Designing a nanobody against a Pseudodesulfovibrio head decoration protein

The target is a head decoration protein from Pseudodesulfovibrio, or possibly one domain of it, and the binder is a 114-residue nanobody. Every structure and binding effect described here is computed, and none has been measured.

Target sequence: MTRKYSSYTSLEQVRFVGDHPVLMKPLTLLSSGTVREVKAGTVLGKVTASDKHTEWDVSASDGSQNADLILAETVNVPASGDEKSVAYRHGEFLEIGLTFDPDANAAQILAAKDVLEAKGVYIK

Starting nanobody: QVQLQESGGGLVQAGGSLRLSCAASGSSIKNLIAGWYRQAPGKQREFVAISEGDDTAAAGSVKGRFTISRDNAKNTVYLQMNSLEPEDTAVYYCNVQKGYSDYWGQGTQVTVSA

Residues are numbered sequentially along each chain, without an antibody numbering scheme. The starting nanobody lies across the target strand running from Leu23 to Pro26. Its framework residues Tyr37 and Phe47 cover the target's Met24. In CDR2, Glu52 and Asp55 form salt bridges with the target's Lys25 and Lys84, while Gln97 and Gly99 of CDR3 hydrogen-bond to the target's Arg89. Each mutant is made from, and compared with, the best design so far, called the incumbent.

Problem: What does E52K in CDR2 do?

Solution: The mutant is predicted to bind far more weakly. Glu52 pairs with the target's Lys25 and rests against Pro26, whereas the lysine version cannot be placed reliably. The likely cause is that attraction becomes repulsion between positive charges.

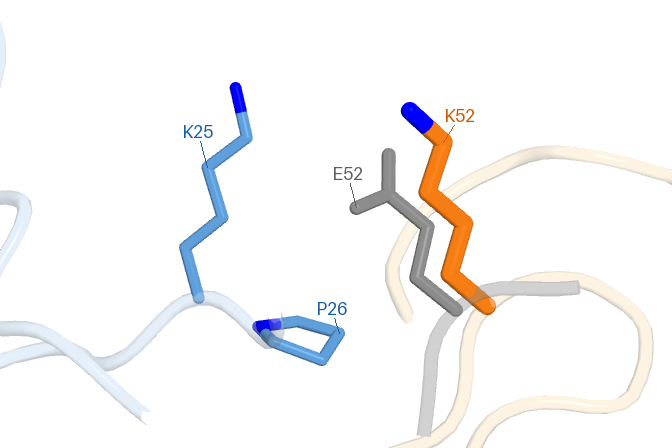
E52K is shown with the old side chain in gray, the new one in orange, and the target's Lys25 and Pro26 in blue. In every panel, a dashed line is a polar contact in that particular model; some don't hold up in repeat predictions, and the text doesn't count them.

Problem: How do E52D and T56S in CDR2 fare together?

Solution: Predicted binding is much weaker, again with no dependable placement. Aspartate keeps the charge but may be too short to reach the target's Lys25. Thr56, which only grazes the target's Pro26, changes too, so the blame cannot be assigned.

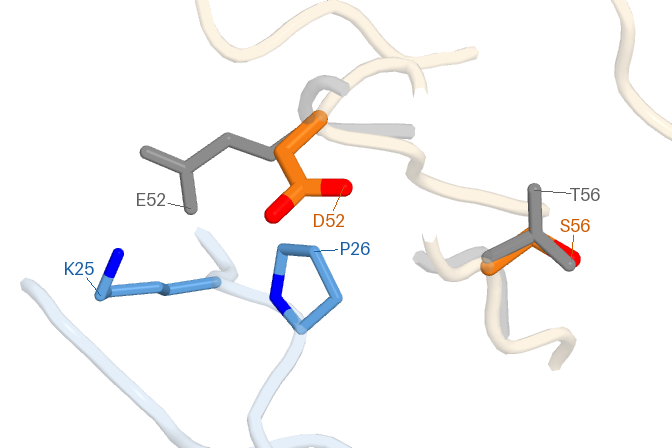
E52D and T56S are laid onto the earlier design's pose near the target's Lys25 and Pro26.

Problem: What follows from G99V in CDR3?

Solution: Predicted binding is about the same. Glycine's backbone hydrogen bond to the target's Arg89 gives way to a glancing touch from valine, suggesting that this bond is dispensable.

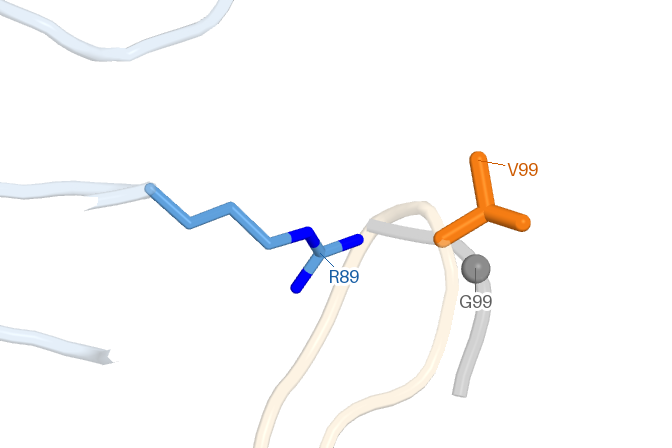
G99V appears beside the target's Arg89.

Problem: What happens with I33Q in CDR1 and A57N in CDR2?

Solution: The mutant is predicted to bind about as tightly as the incumbent. Ile33 lies against the target's Lys25 and Arg89; glutamine instead meets Pro26 and Arg89 and hydrogen-bonds to the Met24 backbone. Asn57 keeps alanine's contact with the target's Val86 and bonds to the Ser85 backbone. However, the nanobody shifts and its Gln97 loses the Met24 bond, so gains and losses may cancel.

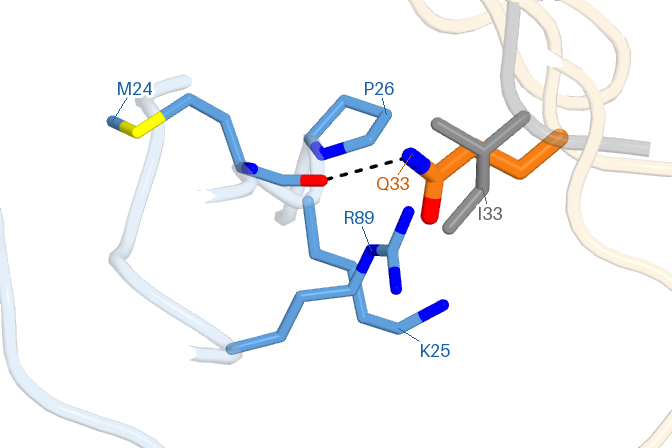
I33Q is drawn with the target's Met24, Lys25, Pro26 and Arg89.

Problem: How does Q97W in CDR3 compare?

Solution: It is predicted to bind more tightly and becomes the incumbent. Glutamine touches the target's Leu23 and hydrogen-bonds to the Met24 backbone and Arg89. Tryptophan gives these up to lie against Arg89, plausibly a favorable meeting of aromatic ring and positive charge. The binder also moves, and its Asp102 gains a salt bridge to that arginine.

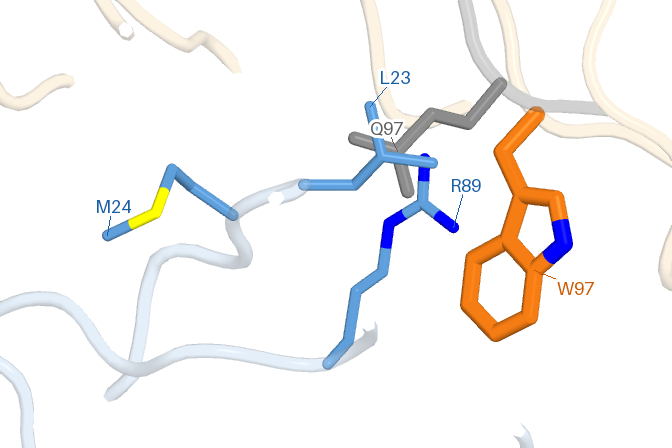
Q97W is shown with the target's Leu23, Met24 and Arg89.

Problem: What do E52R and D55I in CDR2 do?

Solution: Predicted binding weakens sharply, and no trustworthy pose emerges. Both acids that pair with the target's Lys25 and Lys84 are gone, and arginine probably repels Lys25, though the two effects are not separated.

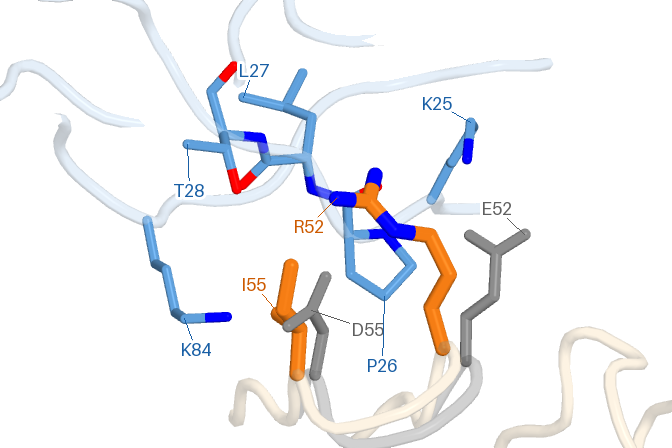
E52R and D55I are overlaid on the earlier pose near the target's Lys25, Pro26 and Lys84.

Problem: What comes of N31D in CDR1 with W97Q in CDR3?

Solution: This mutant is predicted to bind more tightly and takes over as incumbent. The restored Gln97 trades tryptophan's contact with the target's Arg89 for its original hydrogen bonds and Leu23 contact. The pose adjusts, bringing the binder's Ile50 against the target's Lys25. Only N31D now differs from the start, yet neither Asn31 nor Asp31 touches the target consistently, so direct contacts do not explain its benefit.

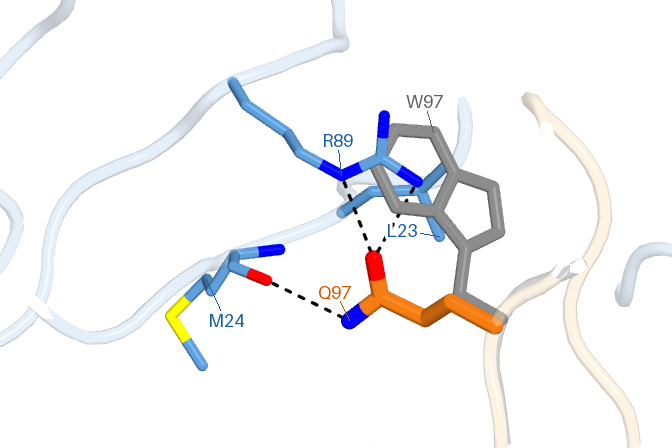
W97Q is drawn with the target's Leu23, Met24 and Arg89, with the old binder laid onto the new pose.

Problem: How do A57L in CDR2 and Y100T in CDR3 perform?

Solution: Much weaker binding is predicted, with a displaced pose. Leu57 extends alanine's contact with the target's Ser85 to Pro26 and Lys84. The incumbent's Tyr100 rests on the target's Leu23 and His90 and hydrogen-bonds to the Lys119 backbone, and threonine keeps none of this. Either that loss or crowding by leucine could be responsible.

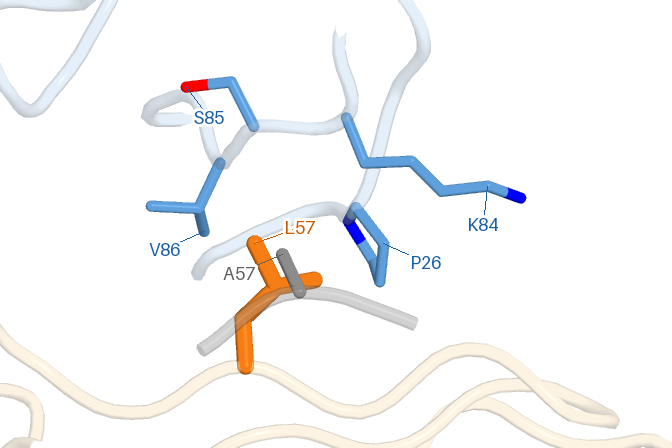
A57L appears among the target's Pro26, Lys84, Ser85 and Val86.

Problem: What about S51P in CDR2 with Y100G in CDR3?

Solution: The mutant is predicted to bind far more weakly, in a different orientation. Proline, like serine, only skims the target, while glycine loses all of Tyr100's contacts. This again suggests that position 100 needs bulk, although proline could also distort CDR2.

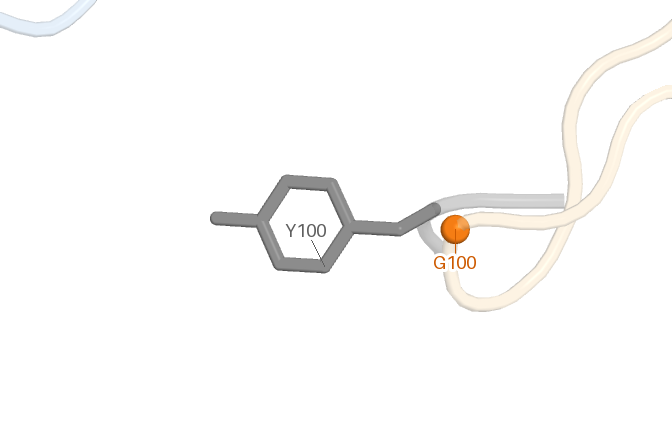
Y100G is shown with the old binder laid onto the new pose and no target residue close enough to draw.

Problem: What is the effect of S51R and D54G in CDR2?

Solution: Predicted binding hardly moves. Arg51 brushes the target's Pro26 as serine does, and Gly54 drops aspartate's faint contact with the target's Lys84. Both positions seem peripheral.

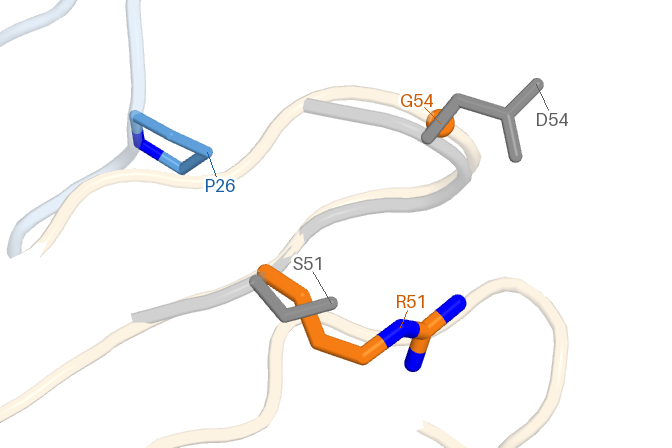
S51R and D54G are drawn near the target's Pro26.

Problem: How does G99L in CDR3 fare?

Solution: It is predicted to bind about as well as the incumbent. Leucine retains glycine's hydrogen bond to the target's Arg89, a backbone interaction that needs no particular side chain.

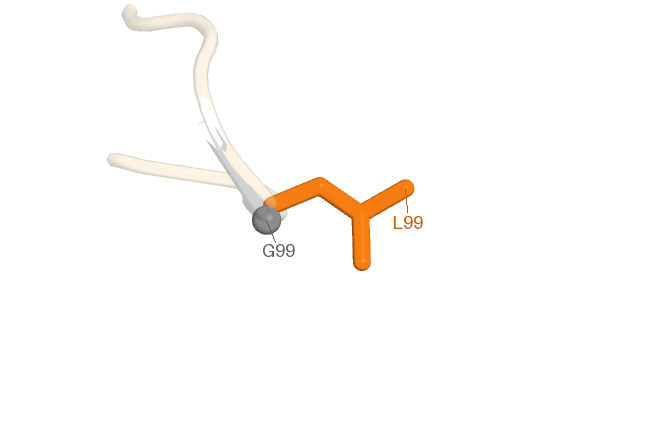
G99L is shown with no target residue near enough to draw.

Problem: What do D54Q and T56D in CDR2 bring?

Solution: Predicted affinity is essentially unchanged. Gln54 loses aspartate's light touch on the target's Lys84, while Asp56 turns threonine's marginal contact into a salt bridge with that lysine. Exposed charge pairs often add little because water competes for both partners, which may apply here.

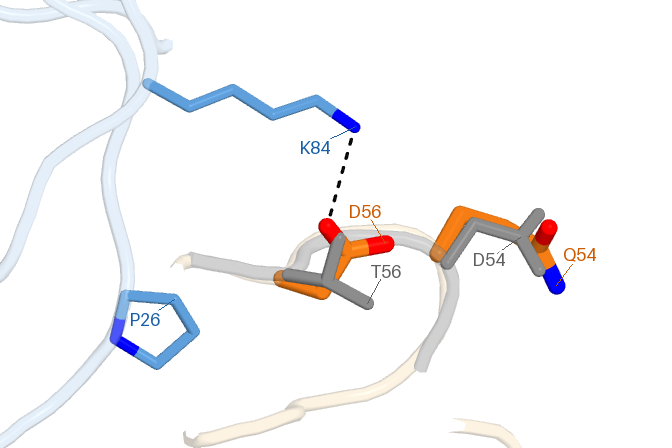
T56D and D54Q appear with the target's Pro26 and Lys84.

Problem: What results from E52W in CDR2 and Q97M in CDR3?

Solution: The mutant is predicted to bind much more weakly and docks differently. Trp52 reaches the target's Pro26 and Val86 but forfeits the Lys25 salt bridge. Met97 leans on the target's Arg89 without glutamine's hydrogen bonds. Nonpolar contact apparently cannot replace these polar links together.

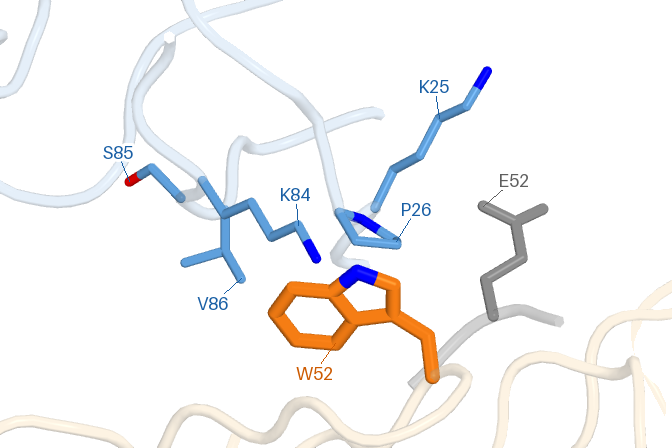
E52W is shown with the target's Lys25, Pro26 and Lys84 to Val86.

Problem: How does Y100L in CDR3 compare?

Solution: Predicted binding stays level. Leucine preserves tyrosine's contacts with the target's Leu23 and His90 but lacks the hydrogen bond to Lys119. Alongside the threonine and glycine mutants, this suggests that hydrophobic bulk matters more than the hydroxyl.

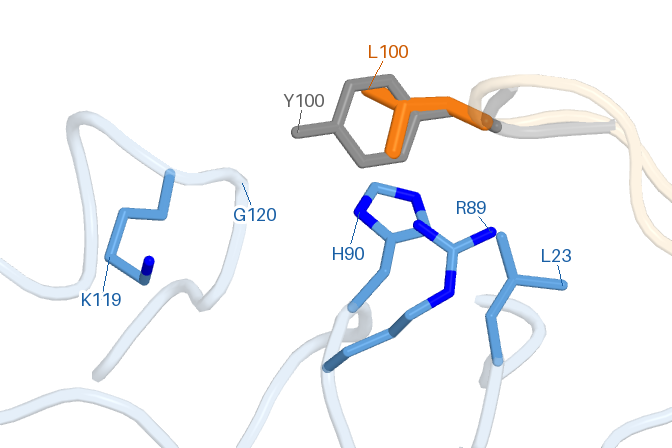
Y100L is drawn with the target's Leu23, Arg89, His90, Lys119 and Gly120.

Problem: What do I50V and S51F in CDR2 do?

Solution: The pair is predicted to bind more weakly. Valine still meets the target's Met24, Lys25 and Pro26, and phenylalanine, like serine, just grazes Pro26, so these contacts explain little. The binder does slide, separating its Tyr100 from the target's Leu23 and its Lys63 from the target's Glu83.

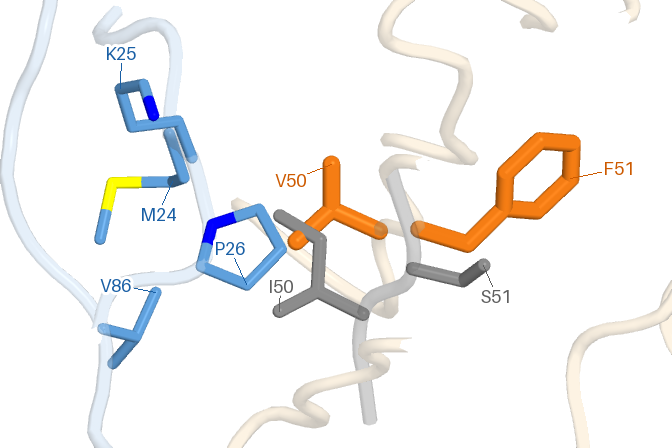
I50V and S51F appear with the target's Met24, Lys25, Pro26 and Val86.

Problem: What happens with D55W and A59R in CDR2?

Solution: A large drop in binding is predicted. Trp55 broadens aspartate's contact with the target's Pro26 to Lys84 and Ser85, while Arg59 loses alanine's slight touch on the target's Glu73. The binder moves, and its Ile33 leaves the target's Lys25 and Arg89. Either larger side chain might force that move.

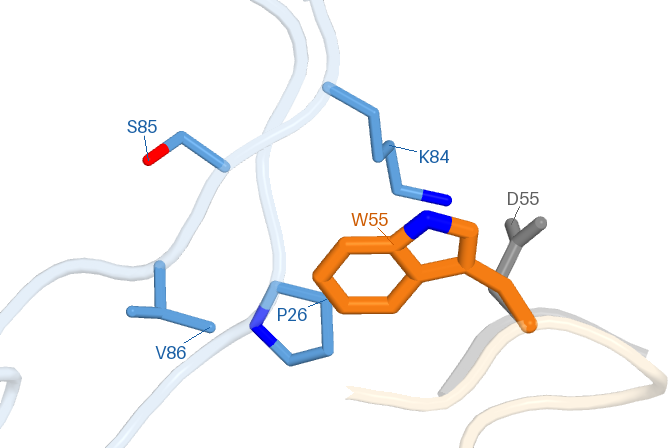
D55W is shown near the target's Pro26 and Lys84 to Val86, with the old binder laid onto the new pose.

Problem: How do E52W in CDR2 and Q97Y in CDR3 fare?

Solution: Predicted binding is far weaker, and the nanobody adopts another pose. Trp52 touches the target's Pro26 without pairing with Lys25, and Tyr97 lies against the target's Arg89 without glutamine's hydrogen bonds. Since an aromatic residue at 97 helps in the earlier Q97W mutant, losing Glu52 is the likelier cause.

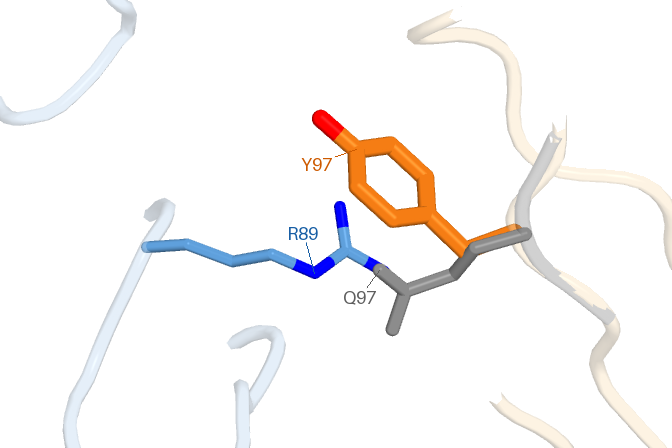
Q97Y is drawn beside the target's Arg89, with the old binder laid onto the new pose.

Problem: What does A59E in CDR2 do?

Solution: It is predicted to bind much more weakly. Alanine sits at the edge of the target's Glu73, whereas glutamate finds no lasting partner, and the binder shifts, breaking its Lys63 salt bridge to the target's Glu83. Repulsion from Glu73 is possible, but the arginine-containing mutant also fares poorly, so size may matter too.

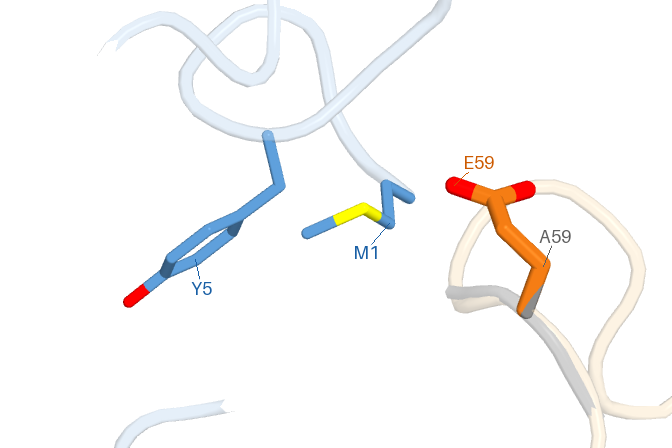
A59E appears with the target's Met1 and Tyr5, with the old binder laid onto the new pose.

Problem: What follows from D102G in CDR3?

Solution: No real change in binding is predicted. Aspartate rests against the target's Leu23 and glycine scarcely reaches it, so this contact seems to contribute little.

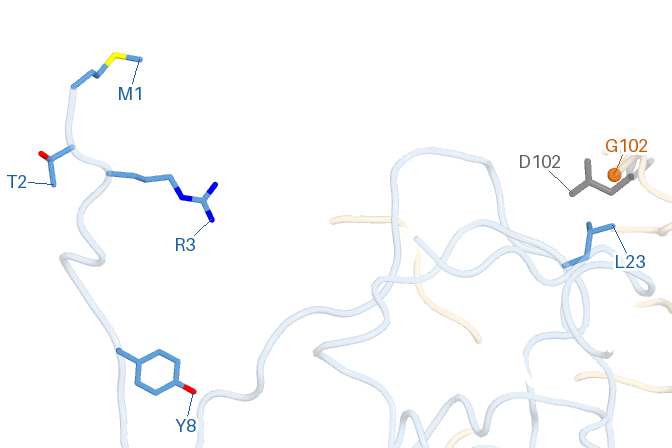
D102G is shown with the target's Leu23 and its N-terminal residues Met1, Thr2, Arg3 and Tyr8.

The best design overall comes from the N31D and W97Q mutant and differs from the start only by N31D. It is predicted to bind far more tightly than the starting nanobody, with a confidently modelled interface.

Final nanobody: QVQLQESGGGLVQAGGSLRLSCAASGSSIKDLIAGWYRQAPGKQREFVAISEGDDTAAAGSVKGRFTISRDNAKNTVYLQMNSLEPEDTAVYYCNVQKGYSDYWGQGTQVTVSA

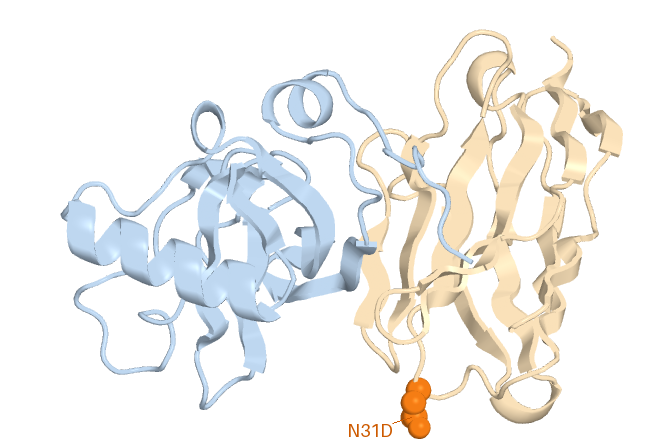
The final complex shows the target in pale blue, the binder in pale orange, and the side chain that differs from the start as orange spheres.

The predictions favor a binder that covers the target's Leu23 to Pro26 strand, here using Ile33, Tyr37, Phe47 and Ile50, and offers a glutamate at position 52 to the target's Lys25. At binder position 97, glutamine bonds to the target's Met24 backbone and Arg89, though tryptophan is favored in the starting background. Position 100 appears to need a sizable hydrophobic side chain, such as tyrosine or leucine, against the target's Leu23 and His90. Aspartate is favored at 31 despite making no persistent contact.

Binder positions 54, 99 and 102 tolerate the substitutions tried without a predicted gain. The predictions argue against replacing Glu52, above all with a positive residue, and against long charged side chains at 59. Less certainly, since these changes come in pairs, they also disfavor small residues at 100 and bulky hydrophobic ones at 55 or 57.